A Minibinder for an Alphaproteobacterial Transcriptional Regulator

The surface we are covering is a mostly helical face, with flanking loops, of a transcriptional regulator from Alphaproteobacteria. Our binder has 70 residues in three helices. Nothing here is assayed: the structures and every effect on binding are a model's predictions.

Target: MTLTCQFEPTVKARADRDPEFRRALVAEAVNSFVEGDIATMKTLLRDYINATDGFDAVAGTLGKSSKSLMRSLGPKGNPQLDTLAPLMAYAARRERIGGFTVVAAG

Starting binder: MDEELERELRRLESFGVPSSAFEDLAEYYQERAEFYRRMGDEESEEMARKLVRRFKYRAALARLIEEARQ

Predicted structure:
């Protein structure tokens, strides 16, 4: 029995109630990627998947096996851009994020 | 310093996430960190506590944006 499995139903209940909770997860995953903090990005994307459709459904949409997607987003995983880009597109579409606007510092 | 804060505020505005959502996430990861601590999962606890700090920071930035719009 894994402790993270027991915790997942709690995060889904919160995420189902509050779309801003889900958007915040996606926003911070993007922030982490931009900052080069890939470990944090992977953790947030895993949590987002578990809080929404789950690995079986999301992996199916991406044309991947659930185990392959889990491994690639795991602590030692190194997901390819061909995995990350469709995953981010899926999340952005689901959360109605149209895009990002880059603002120059200064 | 002001430029760093302004850049962070603009990043938050592009997502439109309210401070309350970031506060809820900080609370969620606080609970998750405590769960991992009790189970002895040090790596997961450390990551969860990192996320508590990040979401508290995001909540503070979002609050500044909300107050500035008054």
């Amino acid at each position: 029995m894994t402790l993270t499995c027991q915790f997942e139903p709690t995060v889904k209940a919160r995420a189902d109630r509050d779309p801003e909770f889900r958007r915040a997860l996606v926003a911070e995953a993007v922030n982490s990627f931009v900052e080069g903090d890939i470990a944090t990005m992977k953790t947030l994307l895993r949590d987002y998947i578990n809080a929404t459709d789950g690995f079986d459904a999301v992996a199916g949409t991406l044309g991947k096996s659930s185990k392959s997607l889990m491994r690639s987003l795991g602590p030692k995983g190194n997901p390819q851009l061909d995995t990350l880009a469709p995953l981010m597109a899926y999340a952005a579409r689901r959360e109605r994020i149209g895009g990002f606007t880059v603002v120059a510092a200064g | 310093m002001d430029e760093e804060l302004e850049r962070e505020l603009r990043r938050l505005e592009s997502f439109g996430v309210p401070s309350s959502a970031f506060e809820d996430l900080a609370e969620y990861y606080q609970e998750r960190a405590e769960f991992y601590r009790r189970m002895g999962d040090e790596e997961s606890e450390e990551m969860a506590r990192k996320l508590v700090r990040r979401f508290k920071y995001r909540a503070a930035l979002a609050r500044l944006i909300e107050e500035a719009r008054q």

Each mutant is built on the baseline, the best design so far, and compared with it.

Mutant 1. We change R to N at position 11, V to Q at 17, A to N at 21 and F to N at 55. The old residues touch target N31, R23/A24, E20 and E28/L44, respectively. The binder bearing these changes is predicted to underperform the baseline by far. Binder N21 hydrogen-bonds to target E20, but N11 has no steady partner and N55 leaves target L44. Trading nonpolar packing for amides is a likely cost.

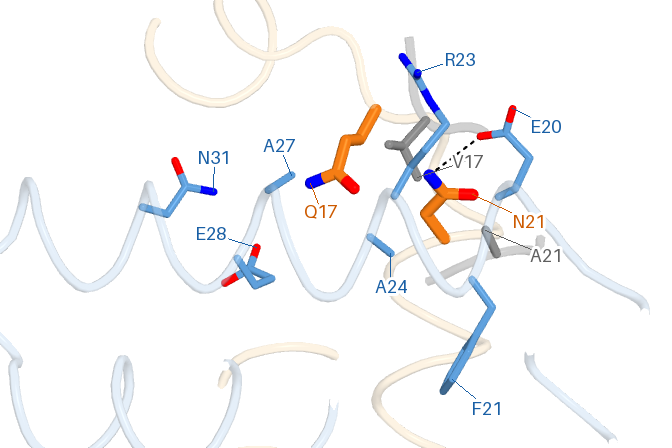
V to Q at 17 and A to N at 21 near target E20, A24 and A27, with old side chains gray, new ones orange and target residues blue. Throughout, dashed lines are the polar contacts of just the one model drawn; the text goes by what most predictions agree on, which may be fewer bonds.

Mutant 2. We change A to G at position 21, removing a methyl group that rests against target E20. Predicted affinity falls. The contact disappears, as does a distant salt bridge from binder R58 to target E35, so the methyl may help seat this particular baseline.

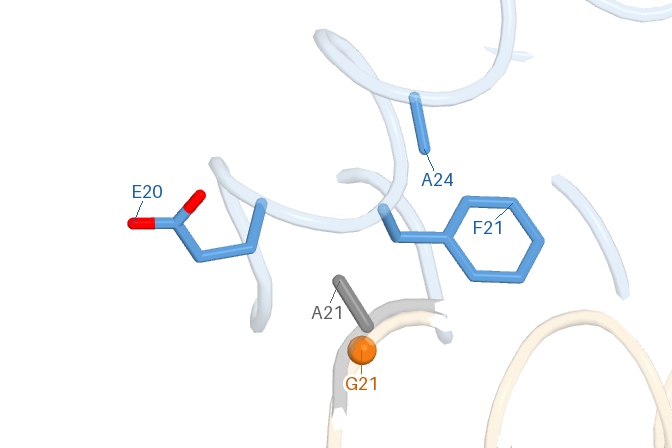
A to G at 21, with target E20, F21 and A24.

Mutant 3. Next is Y to Q at position 28, where the ring lies against target F7, V11 and F21. The modelled grip tightens, giving us a new baseline. Glutamine keeps only F21, while binder D24 gains a salt bridge to target R14 and binder G16 a backbone hydrogen bond to target R23. Perhaps the slimmer, polar side chain lets its neighbours settle better.

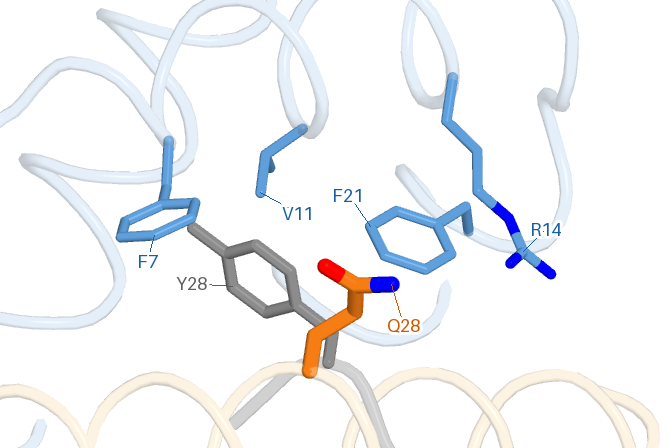
Y to Q at 28, with target F7, V11, R14 and F21.

Mutant 4. The changes are E to K at position 8, D to G at 24, R to L at 32 and R to S at 58. Binder E8 has no steady partner, D24 pairs with target R14 but lies near D18, R32 pairs with target D47, and R58 with target E28 and E35. The computed hold is tighter, and all four carry forward. Binder K8 and R11 now form salt bridges with target E35, L32 meets target F7, and S58 hydrogen-bonds to target E28. Better charge matching plausibly helps, though we cannot credit any one change.

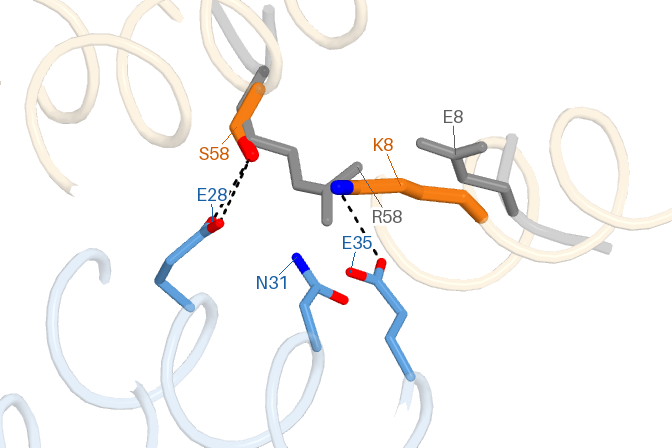
R to S at 58 and E to K at 8, with target E28, N31 and E35.

Mutant 5. Consider E to R at position 4, P to K at 18, Q to V at 28 and Y to L at 29. Binder E4 is free, P18 touches target E20, Q28 grazes target T10, R14 and F21, and Y29 contacts target F7, L25 and D47. This set is predicted to worsen binding. Binder V28 packs against target R14 and F21, but L29 keeps only F7. Losing the tyrosine's hydrogen bond to D47 may be the price.

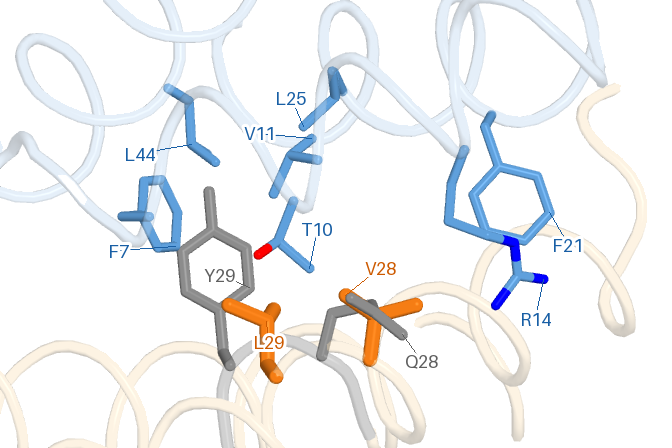
Q to V at 28 and Y to L at 29, with target F7, R14, F21 and L25.

Mutant 6. We change S to T at position 14, Q to W at 28, L to I at 32 and R to L at 54. Binder S14 and Q28 make glancing contacts, L32 touches target F7, and R54 bonds with target E28, S32, E35 and D37. The mutant underperforms the baseline in the model. Tryptophan recovers the old tyrosine's contacts, but leucine at 54 loses the salt bridges, which probably matters more.

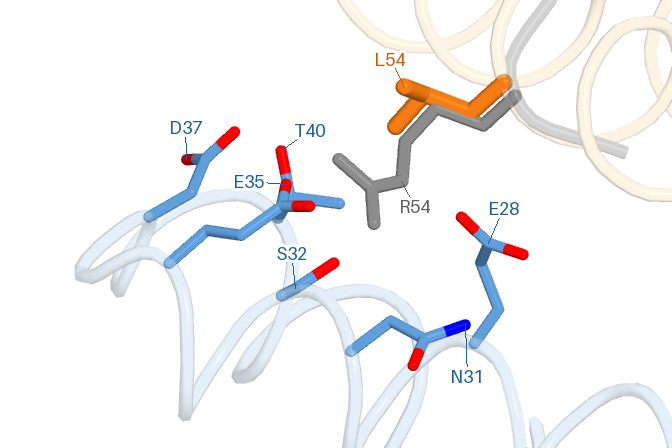
R to L at 54, with target E28, S32, E35 and D37.

Mutant 7. Now we change F to L at position 15, A to G at 21, L to M at 51 and R to Y at 54. Binder F15 contacts target R23, A27, V30 and I97, A21 touches target E20, L51 target L44, and R54 the acidic cluster. Predicted affinity falls sharply. The model cannot place this binder reliably, so the lost charge at 54 is only a suspect.

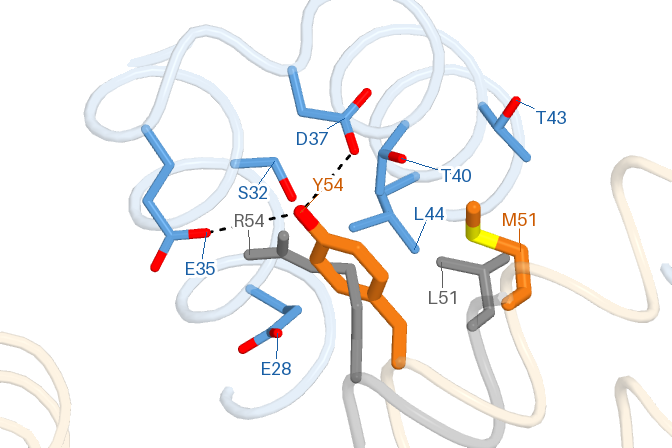
R to Y at 54 and L to M at 51, with target E28, E35, D37 and L44.

Mutant 8. We make one change, R to K at position 54, the residue bonded to target E28, S32, E35 and D37. The modelled grip neither tightens nor loosens, and we keep arginine. Lysine gives up E28 and S32 but still pairs with E35 and D37, suggesting that positive charge matters more than exact shape.

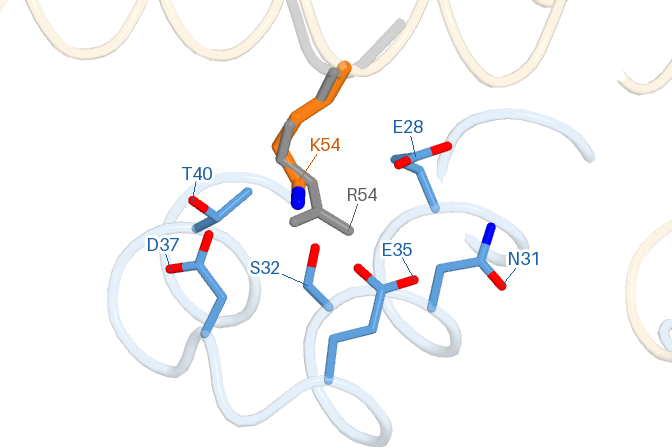
R to K at 54, with target E28, S32, E35 and D37.

Mutant 9. The changes are L to Y at position 12, F to Q at 22, L to F at 25 and Y to I at 36. Binder L12 brushes target N31, F22 covers target A24 and A27, L25 meets target F21, A24 and L25, and Y36 has no steady partner. The predicted hold is far looser. No dependable binding arrangement emerges; lost packing at 22 or crowding at 25 could be responsible.

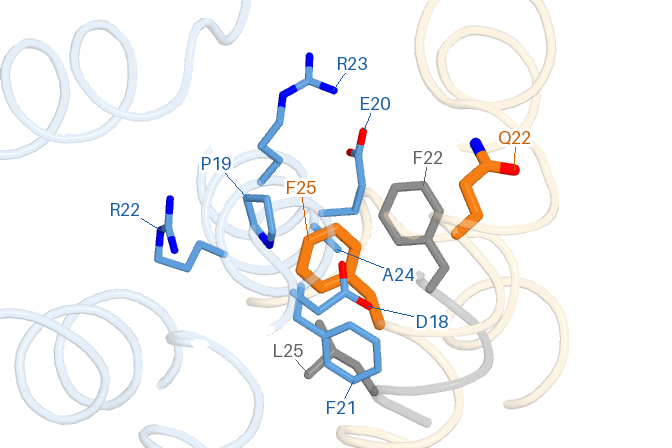
L to F at 25 and F to Q at 22, laid onto the baseline's pose near target F21, R23 and A24.

Mutant 10. Consider R to V at position 11, F to Y at 15, R to E at 54 and S to H at 58. Binder R11 engages target N31, V34 and E35, F15 the patch around target A27, R54 the acidic cluster, and S58 target E28. Together these are expected to worsen binding greatly. Binder Y15 and H58 make hydrogen bonds, but V11 loses contact and E54 faces target E28 and D37. Repulsion between like charges probably contributes.

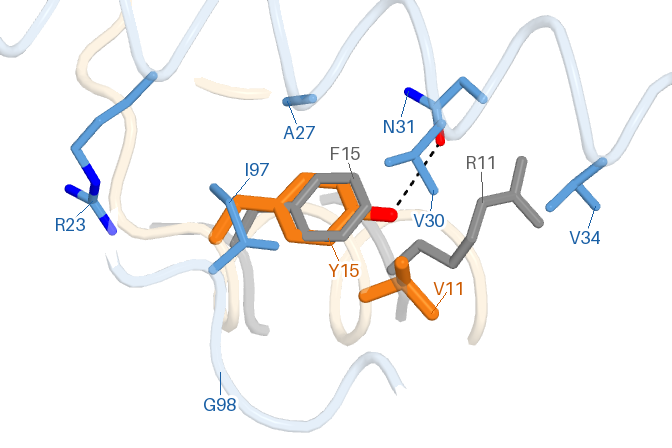
F to Y at 15 and R to V at 11, with target A27, N31, V34 and I97.

Mutant 11. We change F to I at position 15, M to L at 39, K to M at 50 and L to P at 51. Binder F15 covers the A27 patch, M39 is free, K50 bonds with target D37 and T40, and L51 touches target L44. This binder is predicted to trail the baseline. Isoleucine misses target V30, and methionine loses both of lysine's bonds. Proline still reaches L44 but may distort the third helix.

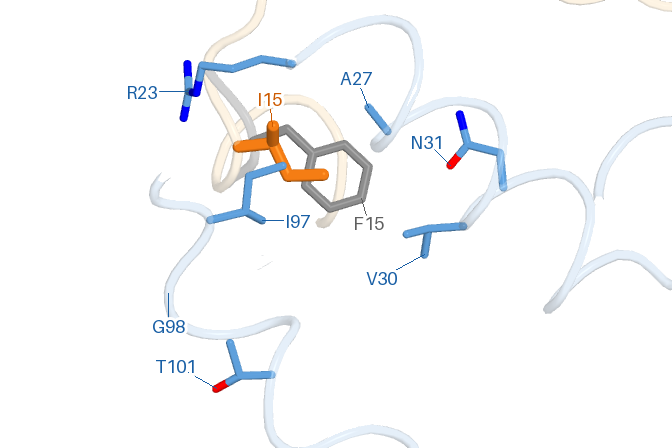
F to I at 15, with target R23, A27, V30 and I97.

Mutant 12. Next come K to Y at position 8, L to I at 25, K to L at 50 and R to Q at 54. Binder L25 sits on target F21, A24 and L25, while the basic residues pair with the target's acids. Computed affinity falls steeply. The model finds no trustworthy placement, plausibly because so much complementary charge goes at once.

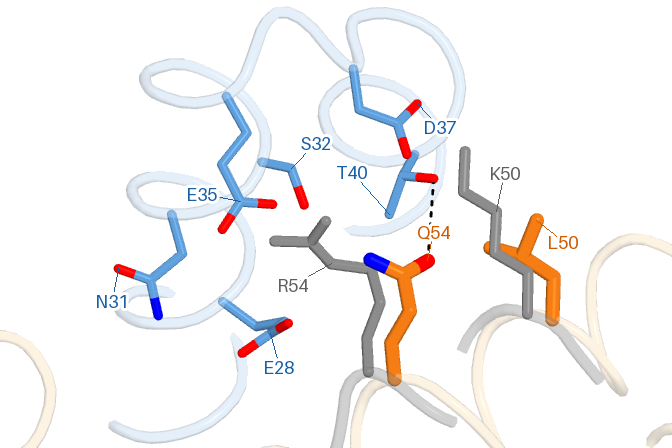
R to Q at 54 and K to L at 50, with target E28, E35, D37 and T40.

Mutant 13. We return to A to G at position 21, still against target E20 but in a different baseline from mutant 2. The predicted grip is about unchanged, and alanine stays. Glycine only skims the target, while binder S20 gains a hydrogen bond to target E20 that may compensate. The methyl's value evidently depends on context.

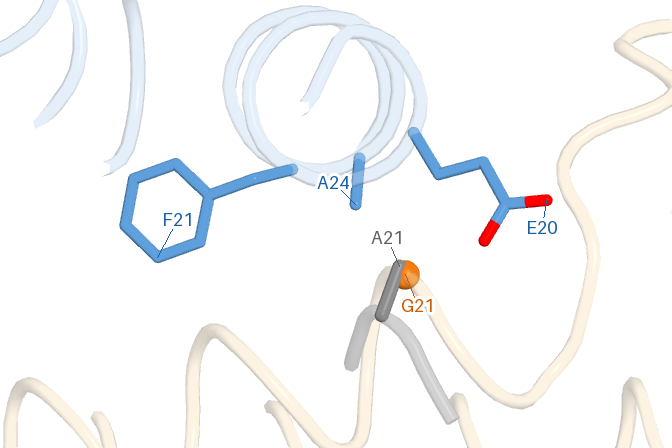
A to G at 21, with target E20, F21 and A24.

Mutant 14. The changes are L to Q at position 12, S to E at 14, F to L at 15 and R to K at 54. Binder L12 and S14 graze target N31 and G98, F15 covers the A27 patch, and R54 meets the acids. The modelled hold is looser. Binder L15 keeps target A27 and V30 but loses I97 and R23. Since lysine at 54 is tolerated alone, the first-helix changes are likelier causes.

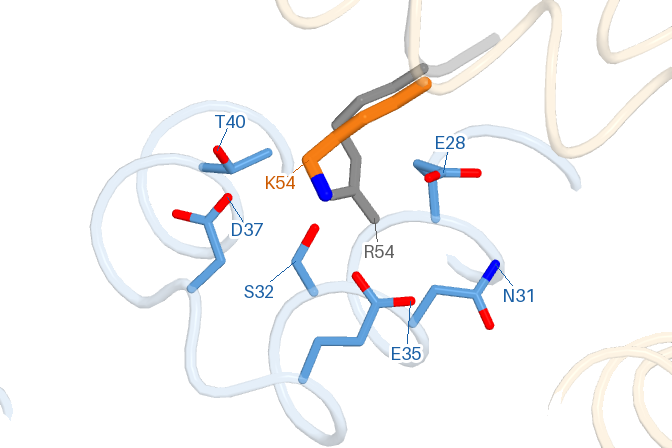
R to K at 54, with target E28, E35, D37 and T40.

Mutant 15. Consider S to K at position 14, F to L at 15, L to G at 25 and R to A at 69. Binder S14 brushes target G98, F15 covers the A27 patch, L25 sits on target F21, A24 and L25, and R69 is free. The set is predicted to improve binding and becomes the baseline. This time binder L15 keeps target I97 and bonds backbone to backbone with target G98. Binder E27 pairs with target R14, and Q28 hydrogen-bonds to the backbone of target T10. Smaller side chains may allow a better seating, though no change is isolated.

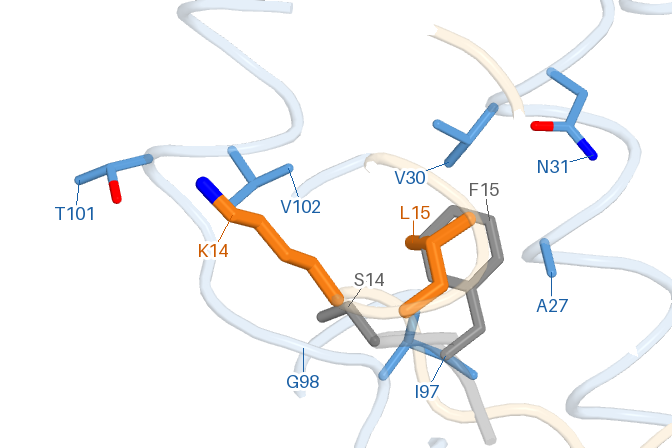
F to L at 15 and S to K at 14, with target A27, V30, I97 and G98.

Mutant 16. We change Y to N at position 36, which lightly touches target E8. The binder bearing it performs like the baseline in the model, so tyrosine stays. Asparagine makes no steady contact, suggesting this rim position contributes little.

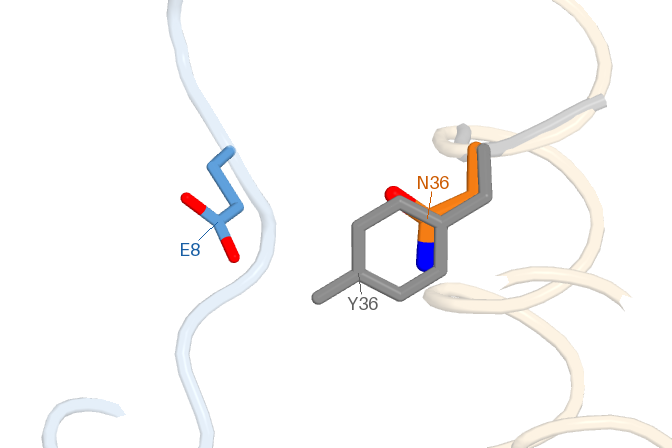
Y to N at 36, with target E8.

The best design is therefore mutant 15, which also carries the changes from mutants 3 and 4. It is predicted to bind far better than the start, with a confidently modelled interface.

Final binder: MDEELERKLRRLEKLGVPSSAFEGGAEQYQELAEFYRRMGDEESEEMARKLVRRFKYSAALARLIEEAAQ

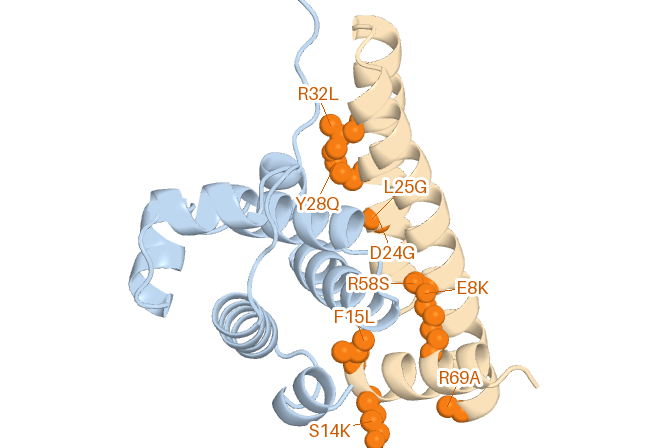
The final complex, with the target pale blue, the binder pale orange and side chains that differ from the start as orange spheres.

So what does this target want? The predictions favor positive side chains at binder positions 8, 11, 50 and 54, facing the acidic cluster of target E28, E35 and D37, with either R or K at 54. They favor nonpolar packing from binder L15, V17 and F22 around target A24, A27 and I97, and from L51 and F55 against target L44. Binder Y29 supplies both packing and a hydrogen bond to target D47, and E27 answers target R14.

Bigger is not always better: the model prefers glutamine to tyrosine at 28 and accepts glycine at 24 and 25. It argues against neutral or acidic residues at 54, stripping the basic positions, and polar replacements in the nonpolar patches, though these warnings all rest on mutants with several changes.